# Editing a minibinder against an archaeal ArsR-type protein

The target is an ArsR-type helix-turn-helix domain-containing protein from a Candidatus Bathyarchaeota archaeon. The binding site is mostly helical and brings together residues from near both ends of its chain.

Target sequence: MNEDLLIKALASPGRLKILRLLFQEKELNISQVGKKVKLPYKSVNQHLKILKKVGFVEEEKIGRIRIFRVKEENKKCEILRKLFET

The binder has 93 residues and meets this site with its first two helices.

Starting design: QEEEEEEENRIVYEITRRMLRRLREAEERGEEEEEEELEFLLQLARAFYYYLARRLREAGGDDEPIRRLMRLVRRLMRIIRRRIRRRRRRRRQ

Co-folded model of the target and the binder:
């Protein structure tokens, strides 16, 4: 386990907003994520890359469309989901 | 507009409060969290502390809302560390 990378990934409320959104919406393409959290594409892409790297999010490409969803089997994601529930 | 900083403070505050409530409620029921869960909660609290410390430094050390949040996160970390130590003692017995 890379503890420094995990802590770095979690040290961004903006990244946590994206995770919270994906818990709520199940899956979204990158354009939808940007619109909903009101961040430019470059920033959203960087956040999603980090979330993929630490194993919280997975990406599926269907043609030109990039779809993102939470990795449901990750126990840490389940802990976060419970903390984010409205 | 600085609404983004307020939103980020709100996220940190809400999650910190929810972790504290979760730990308090488990203690009242006599339940113990799994050690892996406690370690992850500690990692999240440390991440929040790092984030807030960076923001305080960028504000020149003069931001009372950030200082208040840092105190709350430090209290959370102390509680989690105490629970981890208690859990580890029970395993050795």
């Amino acid at each position: 386990m890379n503890e420094d990378l995990l802590i770095k990934a979690l040290a961004s409320p903006g990244r946590l907003k994206i995770l919270r959104l994906l818990f709520q919406e199940k899956e979204l393409n990158i354009s939808q994520v940007g619109k909903k959290v009101k961040l430019p594409y470059k920033s959203v892409n960087q956040h999603l890359k980090i979330l993929k790297k630490v194993g919280f999010v997975e990406e599926e490409k269907i043609g030109r469309i990039r779809i993102f969803r939470v990795k449901e089997e990750n126990k840490k994601c389940e802990i976060l989901r419970k903390l984010f529930e409205t | 507009q600085e609404e983004e900083e307020e939103e980020e403070n709100r996220i940190v505050y809400e999650i910190t409060r929810r972790m504290l409530r979760r730990l308090r409620e488990a203690e009242e029921r006599g339940e113990e969290e799994e050690e892996e869960e406690l370690e992850f909660l500690l990692q999240l609290a440390r991440a929040f502390y790092y984030y807030l410390a960076r923001r305080l430094r960028e504000a020149g050390g003069d931001d009372e809302p950030i200082r208040r949040l840092m105190r709350l996160v430090r209290r959370l970390m102390r509680i989690i560390r105490r629970r981890i130590r208690r859990r580890r003692r029970r395993r050795r017995q």

All structures and binding outcomes here are computed predictions, with no measurement behind them. Each trial edits the parent sequence, meaning the best design so far, and is compared with it.

## Helix 1 and the target's C-terminal end

Trial 1 makes the edit M19→F, replacing a binder methionine that rests against target L83. The predicted consequence is greatly weakened binding. F19 still meets L83 and binder R18 reaches target T86, but binder I15 loses target L83 and binder F40 loses target F56. A rigid ring probably fits less easily than flexible methionine and unsettles the surrounding packing.

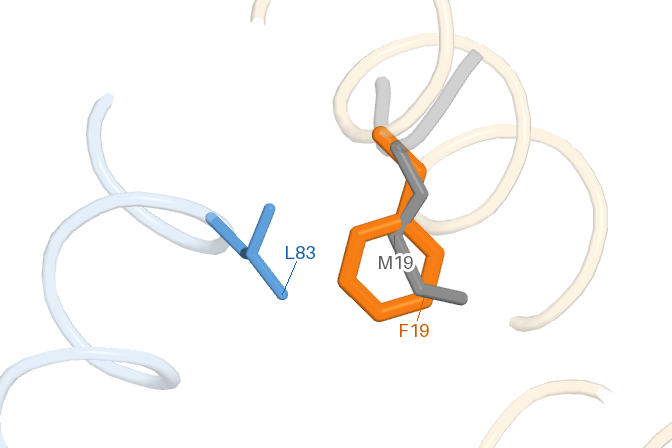
M19→F beside target L83, with the old side chain in gray, the new one in orange and the target in blue. Only one of the repeated predictions is pictured each time, with dashes for its possible hydrogen bonds; the discussion ignores those that don't recur across predictions.

Trial 2, E14→M, changes a binder glutamate that only grazes target R20. With this edit, predicted binding appears unaffected. M14 lies against target F84, a chemically suitable partner, but the added nonpolar contact seems worth little. The parent sequence stays.

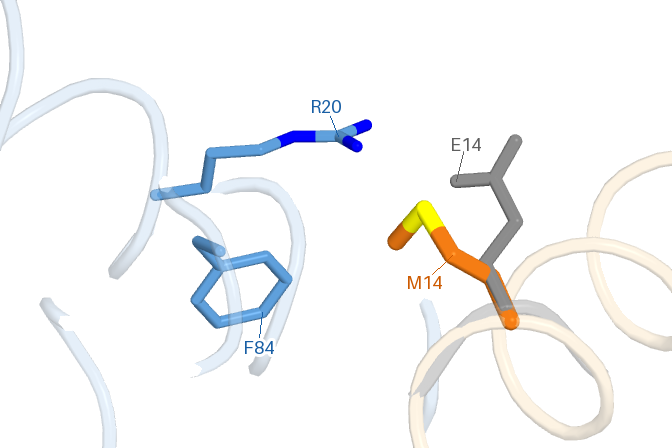
E14→M with target R20 and F84.

## Helix 2 and the target's terminal helices

Trial 3 combines E14→Q/A47→G. Binder E14 skims target R20, while binder A47 nestles against target I7, L10 and A11. The pair is predicted to reduce affinity. Q14 still skims R20, and G47 keeps only faint contact with I7 and A11, although binder Q43 gains target L6 and binder R46 gains target I7. Losing a negative charge near R20 or a buried methyl group could each matter, and this trial cannot separate them.

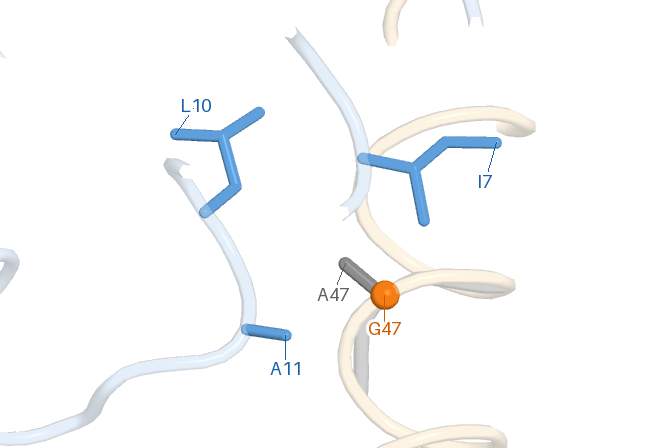
A47→G with target I7, L10 and A11.

Trial 4 is R18→A/F40→V. Binder R18 lies along target L83 and hydrogen-bonds to the backbone of L83 and F84. Binder F40 sits among target L6, L10, F56, K76, I79 and L80. The variant is predicted to bind far less avidly than the parent sequence.

A18 loses the hydrogen bonds, and V40 no longer reaches L6, L10 or F56. Binder I15 also loses target L83, while binder E36 picks up target K75. Removing polar anchoring and pocket filling together plausibly explains the large drop, though each edit's share is unknown.

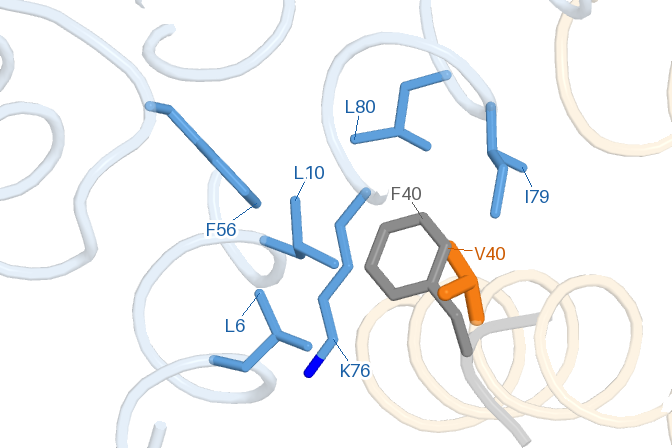
F40→V among target L6, L10, F56, K76, I79 and L80.

Trial 5, Q43→E, adds a charge to a binder residue that touches target E3. For binding, the edit is predicted to be detrimental. E43 meets target L6 and forms a salt bridge with target K76, but the whole binder shifts. Binder E7 takes over from binder E8 at target P13, binder I11 trades target K17 for A11 and S12, and binder I15 loses target L83. Repulsion from E3 and attraction to K76 may pull the binder into a poorer fit.

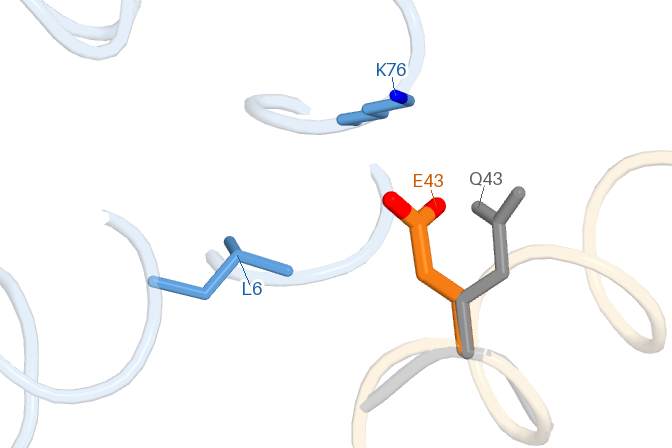
Q43→E with target L6 and K76, the old binder overlaid on the new pose.

## Around target L83 and A11

Trial 6 makes I15→L, where the binder's isoleucine contacts target L83 and F84. The predicted consequence is strengthened binding, and this variant becomes the parent sequence. L15 keeps both partners, while binder R18 gains target T86 and binder R46 gains target I7. Leucine branches farther from the backbone and suits a helix better, so it may seat the same nonpolar bulk more comfortably.

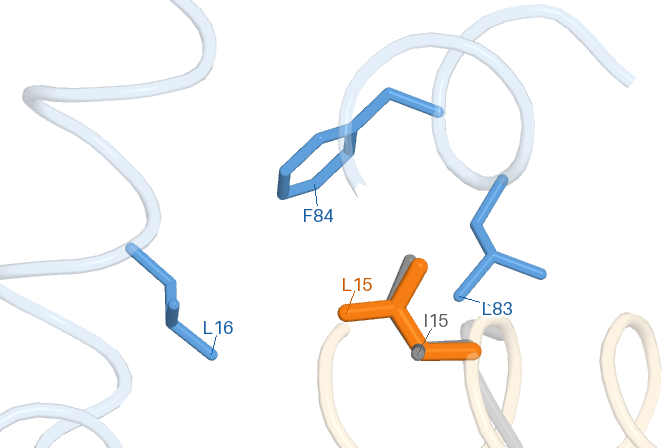
I15→L with target L16, L83 and F84.

Trial 7 applies A47→G alone, removing the binder methyl group that faces target I7, L10 and A11. In its presence, modelled binding appears unchanged, and the parent sequence stays. G47 only brushes those residues, and binder Q43 gains target L6. The methyl group seems dispensable here. Trial 3's loss may therefore involve E14→Q or the combination, although that earlier variant also lacked L15.

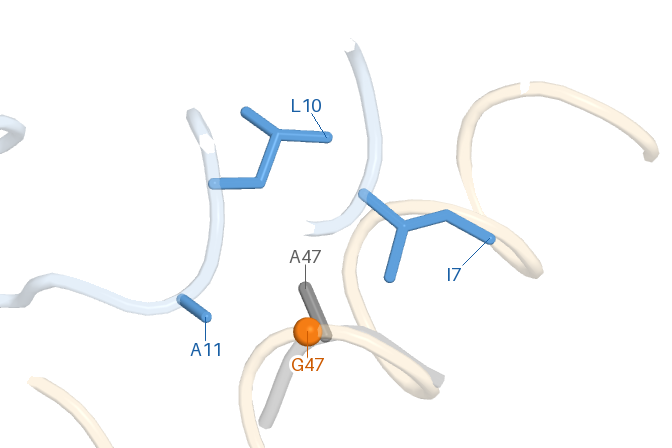
A47→G facing target I7, L10 and A11.

Trial 8, R46→Q, replaces a binder arginine that forms a salt bridge with target E3 and leans on target I7. The edit is predicted to be affinity-neutral and is not kept. Q46 loses the bridge and scarcely reaches I7. Salt bridges exposed to water often contribute little, which may be the case here.

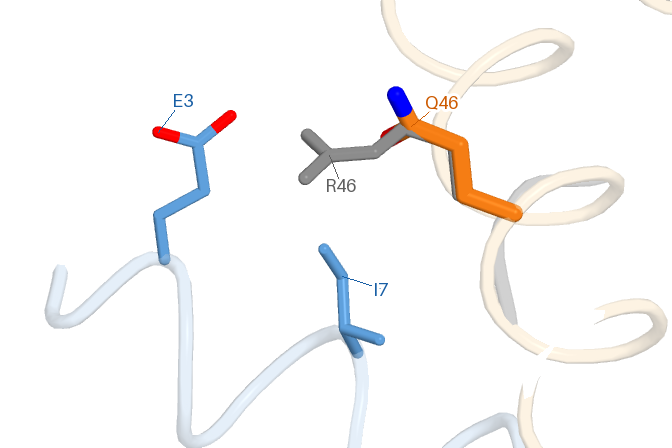
R46→Q with target E3 and I7.

Trial 9, Y51→F, removes the hydroxyl from a binder ring that contacts target A11 and P13. This variant is likely to bind about as well as the parent sequence, which stays. F51 lets go of A11 but remains against P13, suggesting that the hydroxyl adds little.

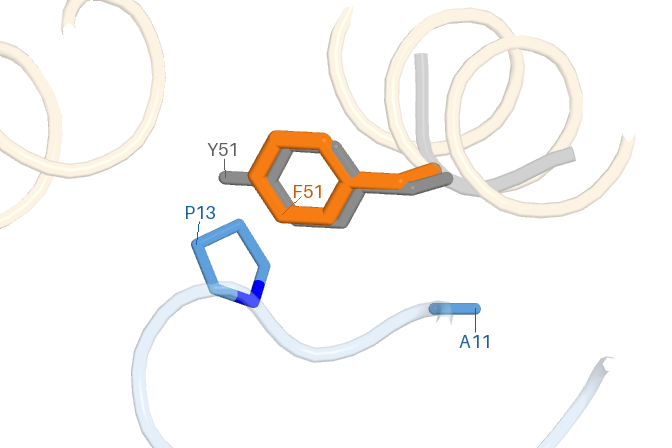
Y51→F with target A11 and P13.

## Near target I79 and K17

Trial 10 pairs V12→I/E37→D. Binder V12 is just within reach of target P13, and binder E37 rests on target I79. For binding, the pair is predicted to be neutral, so neither edit is kept. I12 remains marginal, D37 keeps I79 and adds a salt bridge to target K75, and binder I11 gains target F84. Water may compete too well for the new charge pair to help.

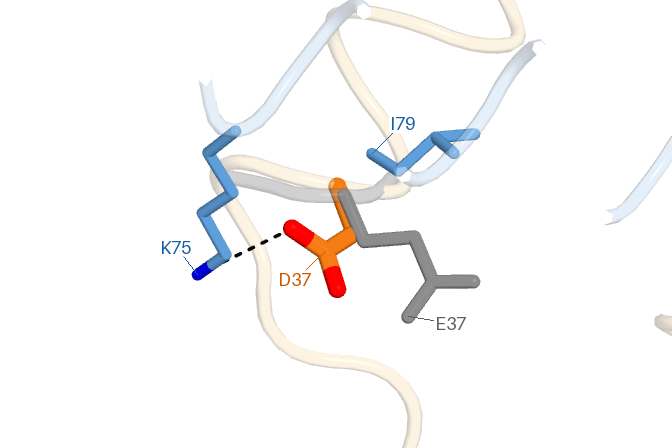
E37→D with target K75 and I79.

Trial 11 is E37→A/L41→K. Binder E37 contacts target I79, while binder L41 only brushes target I79 and L83. The expected consequence is preserved binding, and the parent sequence stays. A37 largely withdraws from I79 as K41 settles against it. Binder R22 gains hydrogen bonds to the backbone of target K82 and E85, and binder R18 loses target T86. These gains and losses may cancel.

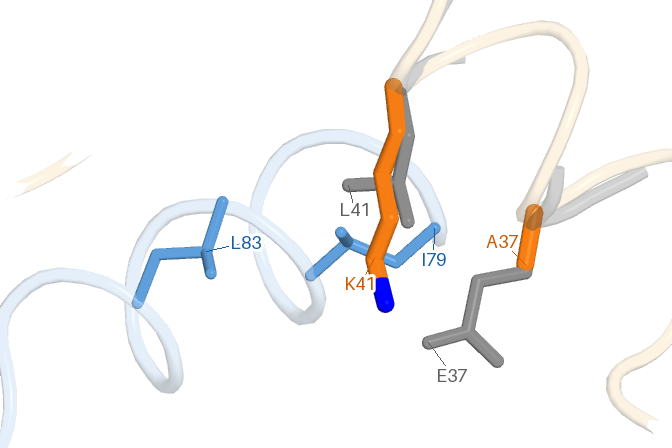
E37→A/L41→K with target I79 and L83.

Trial 12 combines E8→D/I11→L. In the parent sequence, binder E8 touches target P13 and binder I11 touches target K17. With both edits present, predicted binding appears enhanced, and the variant becomes the parent sequence.

D8 keeps P13 and adds a salt bridge to K17, while L11 contacts both P13 and K17. The shorter acid may be better placed for the lysine's charged tip, and leucine may fit better between the proline ring and the lysine's carbon chain. Neither edit is tried alone, so the credit belongs to the pair.

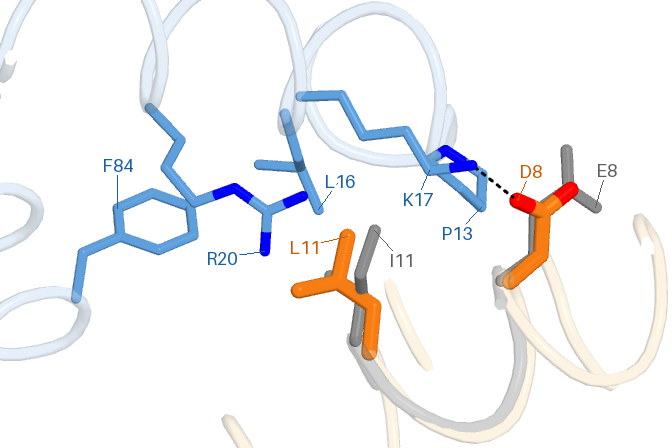
E8→D/I11→L with target P13, L16, K17, R20 and F84.

Trial 13, E4→R, reverses the charge of a binder residue with no lasting target contact. The prediction marks it as affinity-neutral, and it is not kept. R4 comes near the like charge of target K17, but a mobile side chain at the start of a helix can probably avoid much of that repulsion.

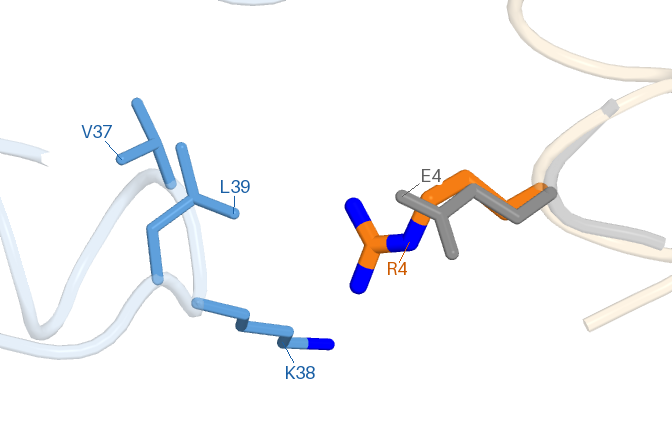
E4→R with target V37, K38 and L39.

## Near target E3 and I7

Trial 14 is R10→A/Q43→H. Binder R10 has no persistent partner on the target, and binder Q43 touches target E3. The variant is expected to bind about as well as the parent sequence, which stays. A10 remains out of contact. H43 spreads across target E3, L6 and I7, but binder R46 loses its salt bridge to E3, so one interaction may simply replace another.

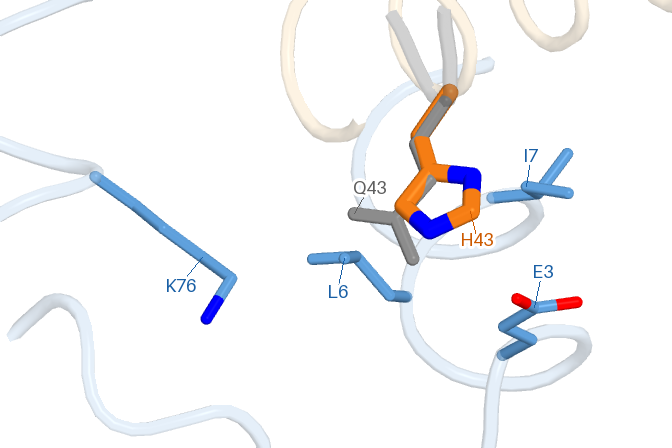
Q43→H with target E3, L6, I7 and K76.

Trial 15 pairs Y50→I/D62→F. Binder Y50 now lies against target K8 and A11, while binder D62 sits in a loop without steady target contact. For binding, these edits are computed to be neutral, and neither is kept. I50 only grazes target I7 and A11, F62 finds no partner, and binder L11 loses target K17. The contacts do not explain why these losses are tolerated.

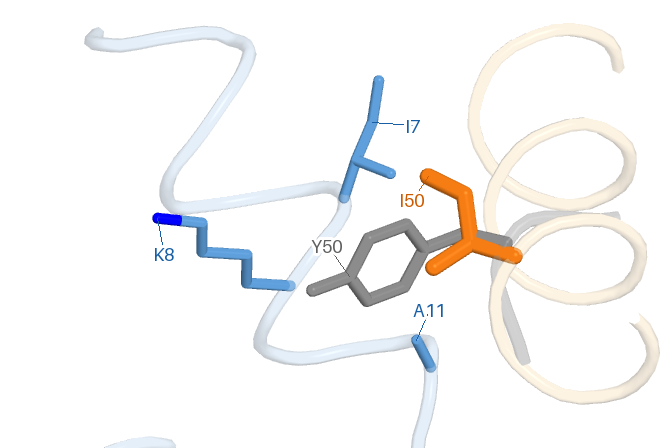
Y50→I with target I7, K8 and A11.

Trial 16 isolates Q43→H, again replacing the binder glutamine beside target E3. The predicted consequence is preserved binding, and the parent sequence stays. H43 again meets target E3, L6 and I7, while binder R46 loses its salt bridge and binder Y50 loses target A11. Since histidine is tolerated and glutamate is not, negative charge seems the likelier problem at this position.

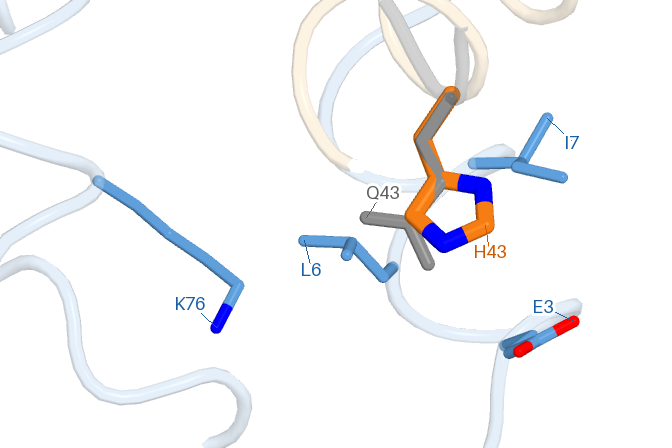
Q43→H alone, with target E3, L6, I7 and K76.

## Along both binder helices

Trial 17 makes E36→M/L41→V. Binder E36 lightly touches target K75, and binder L41 skims target I79 and L83. With this pair, modelled binding appears unaffected, so the parent sequence stays. M36 lies against K75 and I79, while V41 keeps only slight contact with I79. Extra nonpolar contact at this edge seems to offer little, unless the smaller valine offsets it.

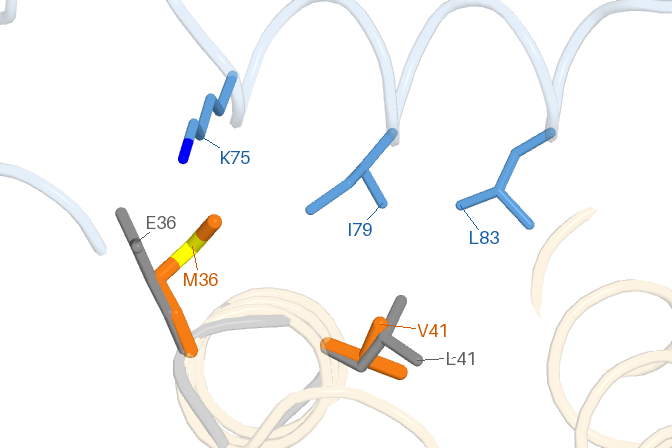
E36→M/L41→V with target K75, I79 and L83.

Trial 18 joins E4→R/R46→Q. Binder E4 has no stable target contact, whereas binder R46 pairs with target E3 and touches target I7. The combination is predicted to be affinity-neutral and is not kept. R4 finds no partner, Q46 retains I7 without the salt bridge, and binder Q43 loses E3. This supports the inference that contact with E3 contributes little.

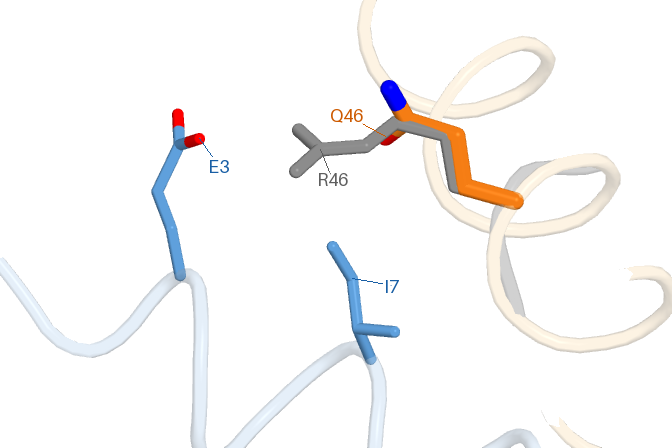
R46→Q with target E3 and I7.

Trial 19, E25→R, changes a binder glutamate that makes no sustained contact with the target. The variant is likely to bind about as well as the parent sequence, which stays. R25 also remains clear of the target, probably too distant for its charge to matter.

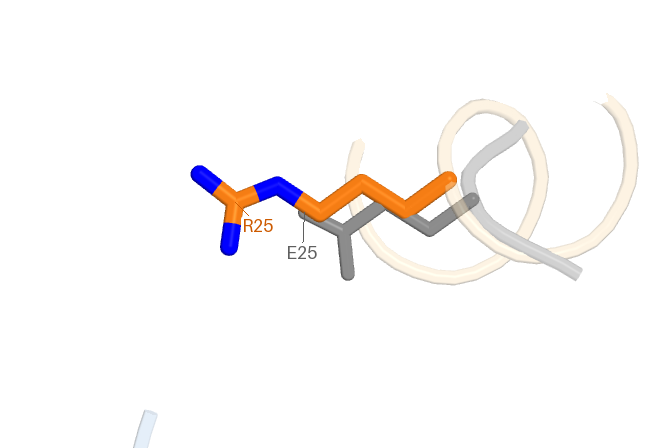
E25→R, with no target residue close enough to be drawn.

## The whole interface

The best design comes from trial 12 and carries E8→D/I11→L/I15→L. It is predicted to bind better than the starting design, and its interface is modelled with confidence.

Final design: QEEEEEEDNRLVYELTRRMLRRLREAEERGEEEEEEELEFLLQLARAFYYYLARRLREAGGDDEPIRRLMRLVRRLMRIIRRRIRRRRRRRRQ

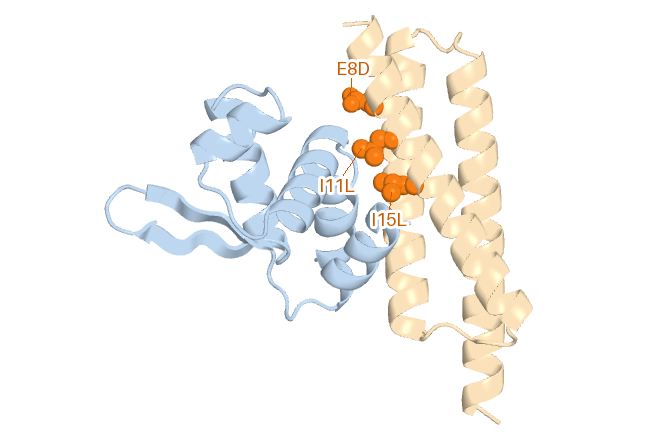
The final complex, with the target in pale blue, the binder in pale orange and the changed side chains as orange spheres.

The predictions favor a closely fitted nonpolar core. At target L83 and F84, they prefer leucine to isoleucine at binder position 15, and flexible methionine to phenylalanine at 19. They support keeping binder R18, which hydrogen-bonds to the target backbone, and binder F40, which fills the pocket by target L10, F56 and L80, although these are only tested together. Binder L44 and F48 add nonpolar contacts but are never edited.

At target P13 and K17, the favored combination is a short acid at binder position 8 with leucine at 11. Binder E7 also forms a salt bridge with K17 in the final model. Binder position 43 accepts glutamine or histidine, while positions 46, 47 and 51 each tolerate a smaller side chain.

The predictions argue against a bulky ring at binder position 19, glutamate at 43, shrinking R18 and F40 together, and pairing Q14 with G47. Extra contacts at the edges bring no clear predicted gain, whereas the favored edits refine the shape of side chains that already touch the target.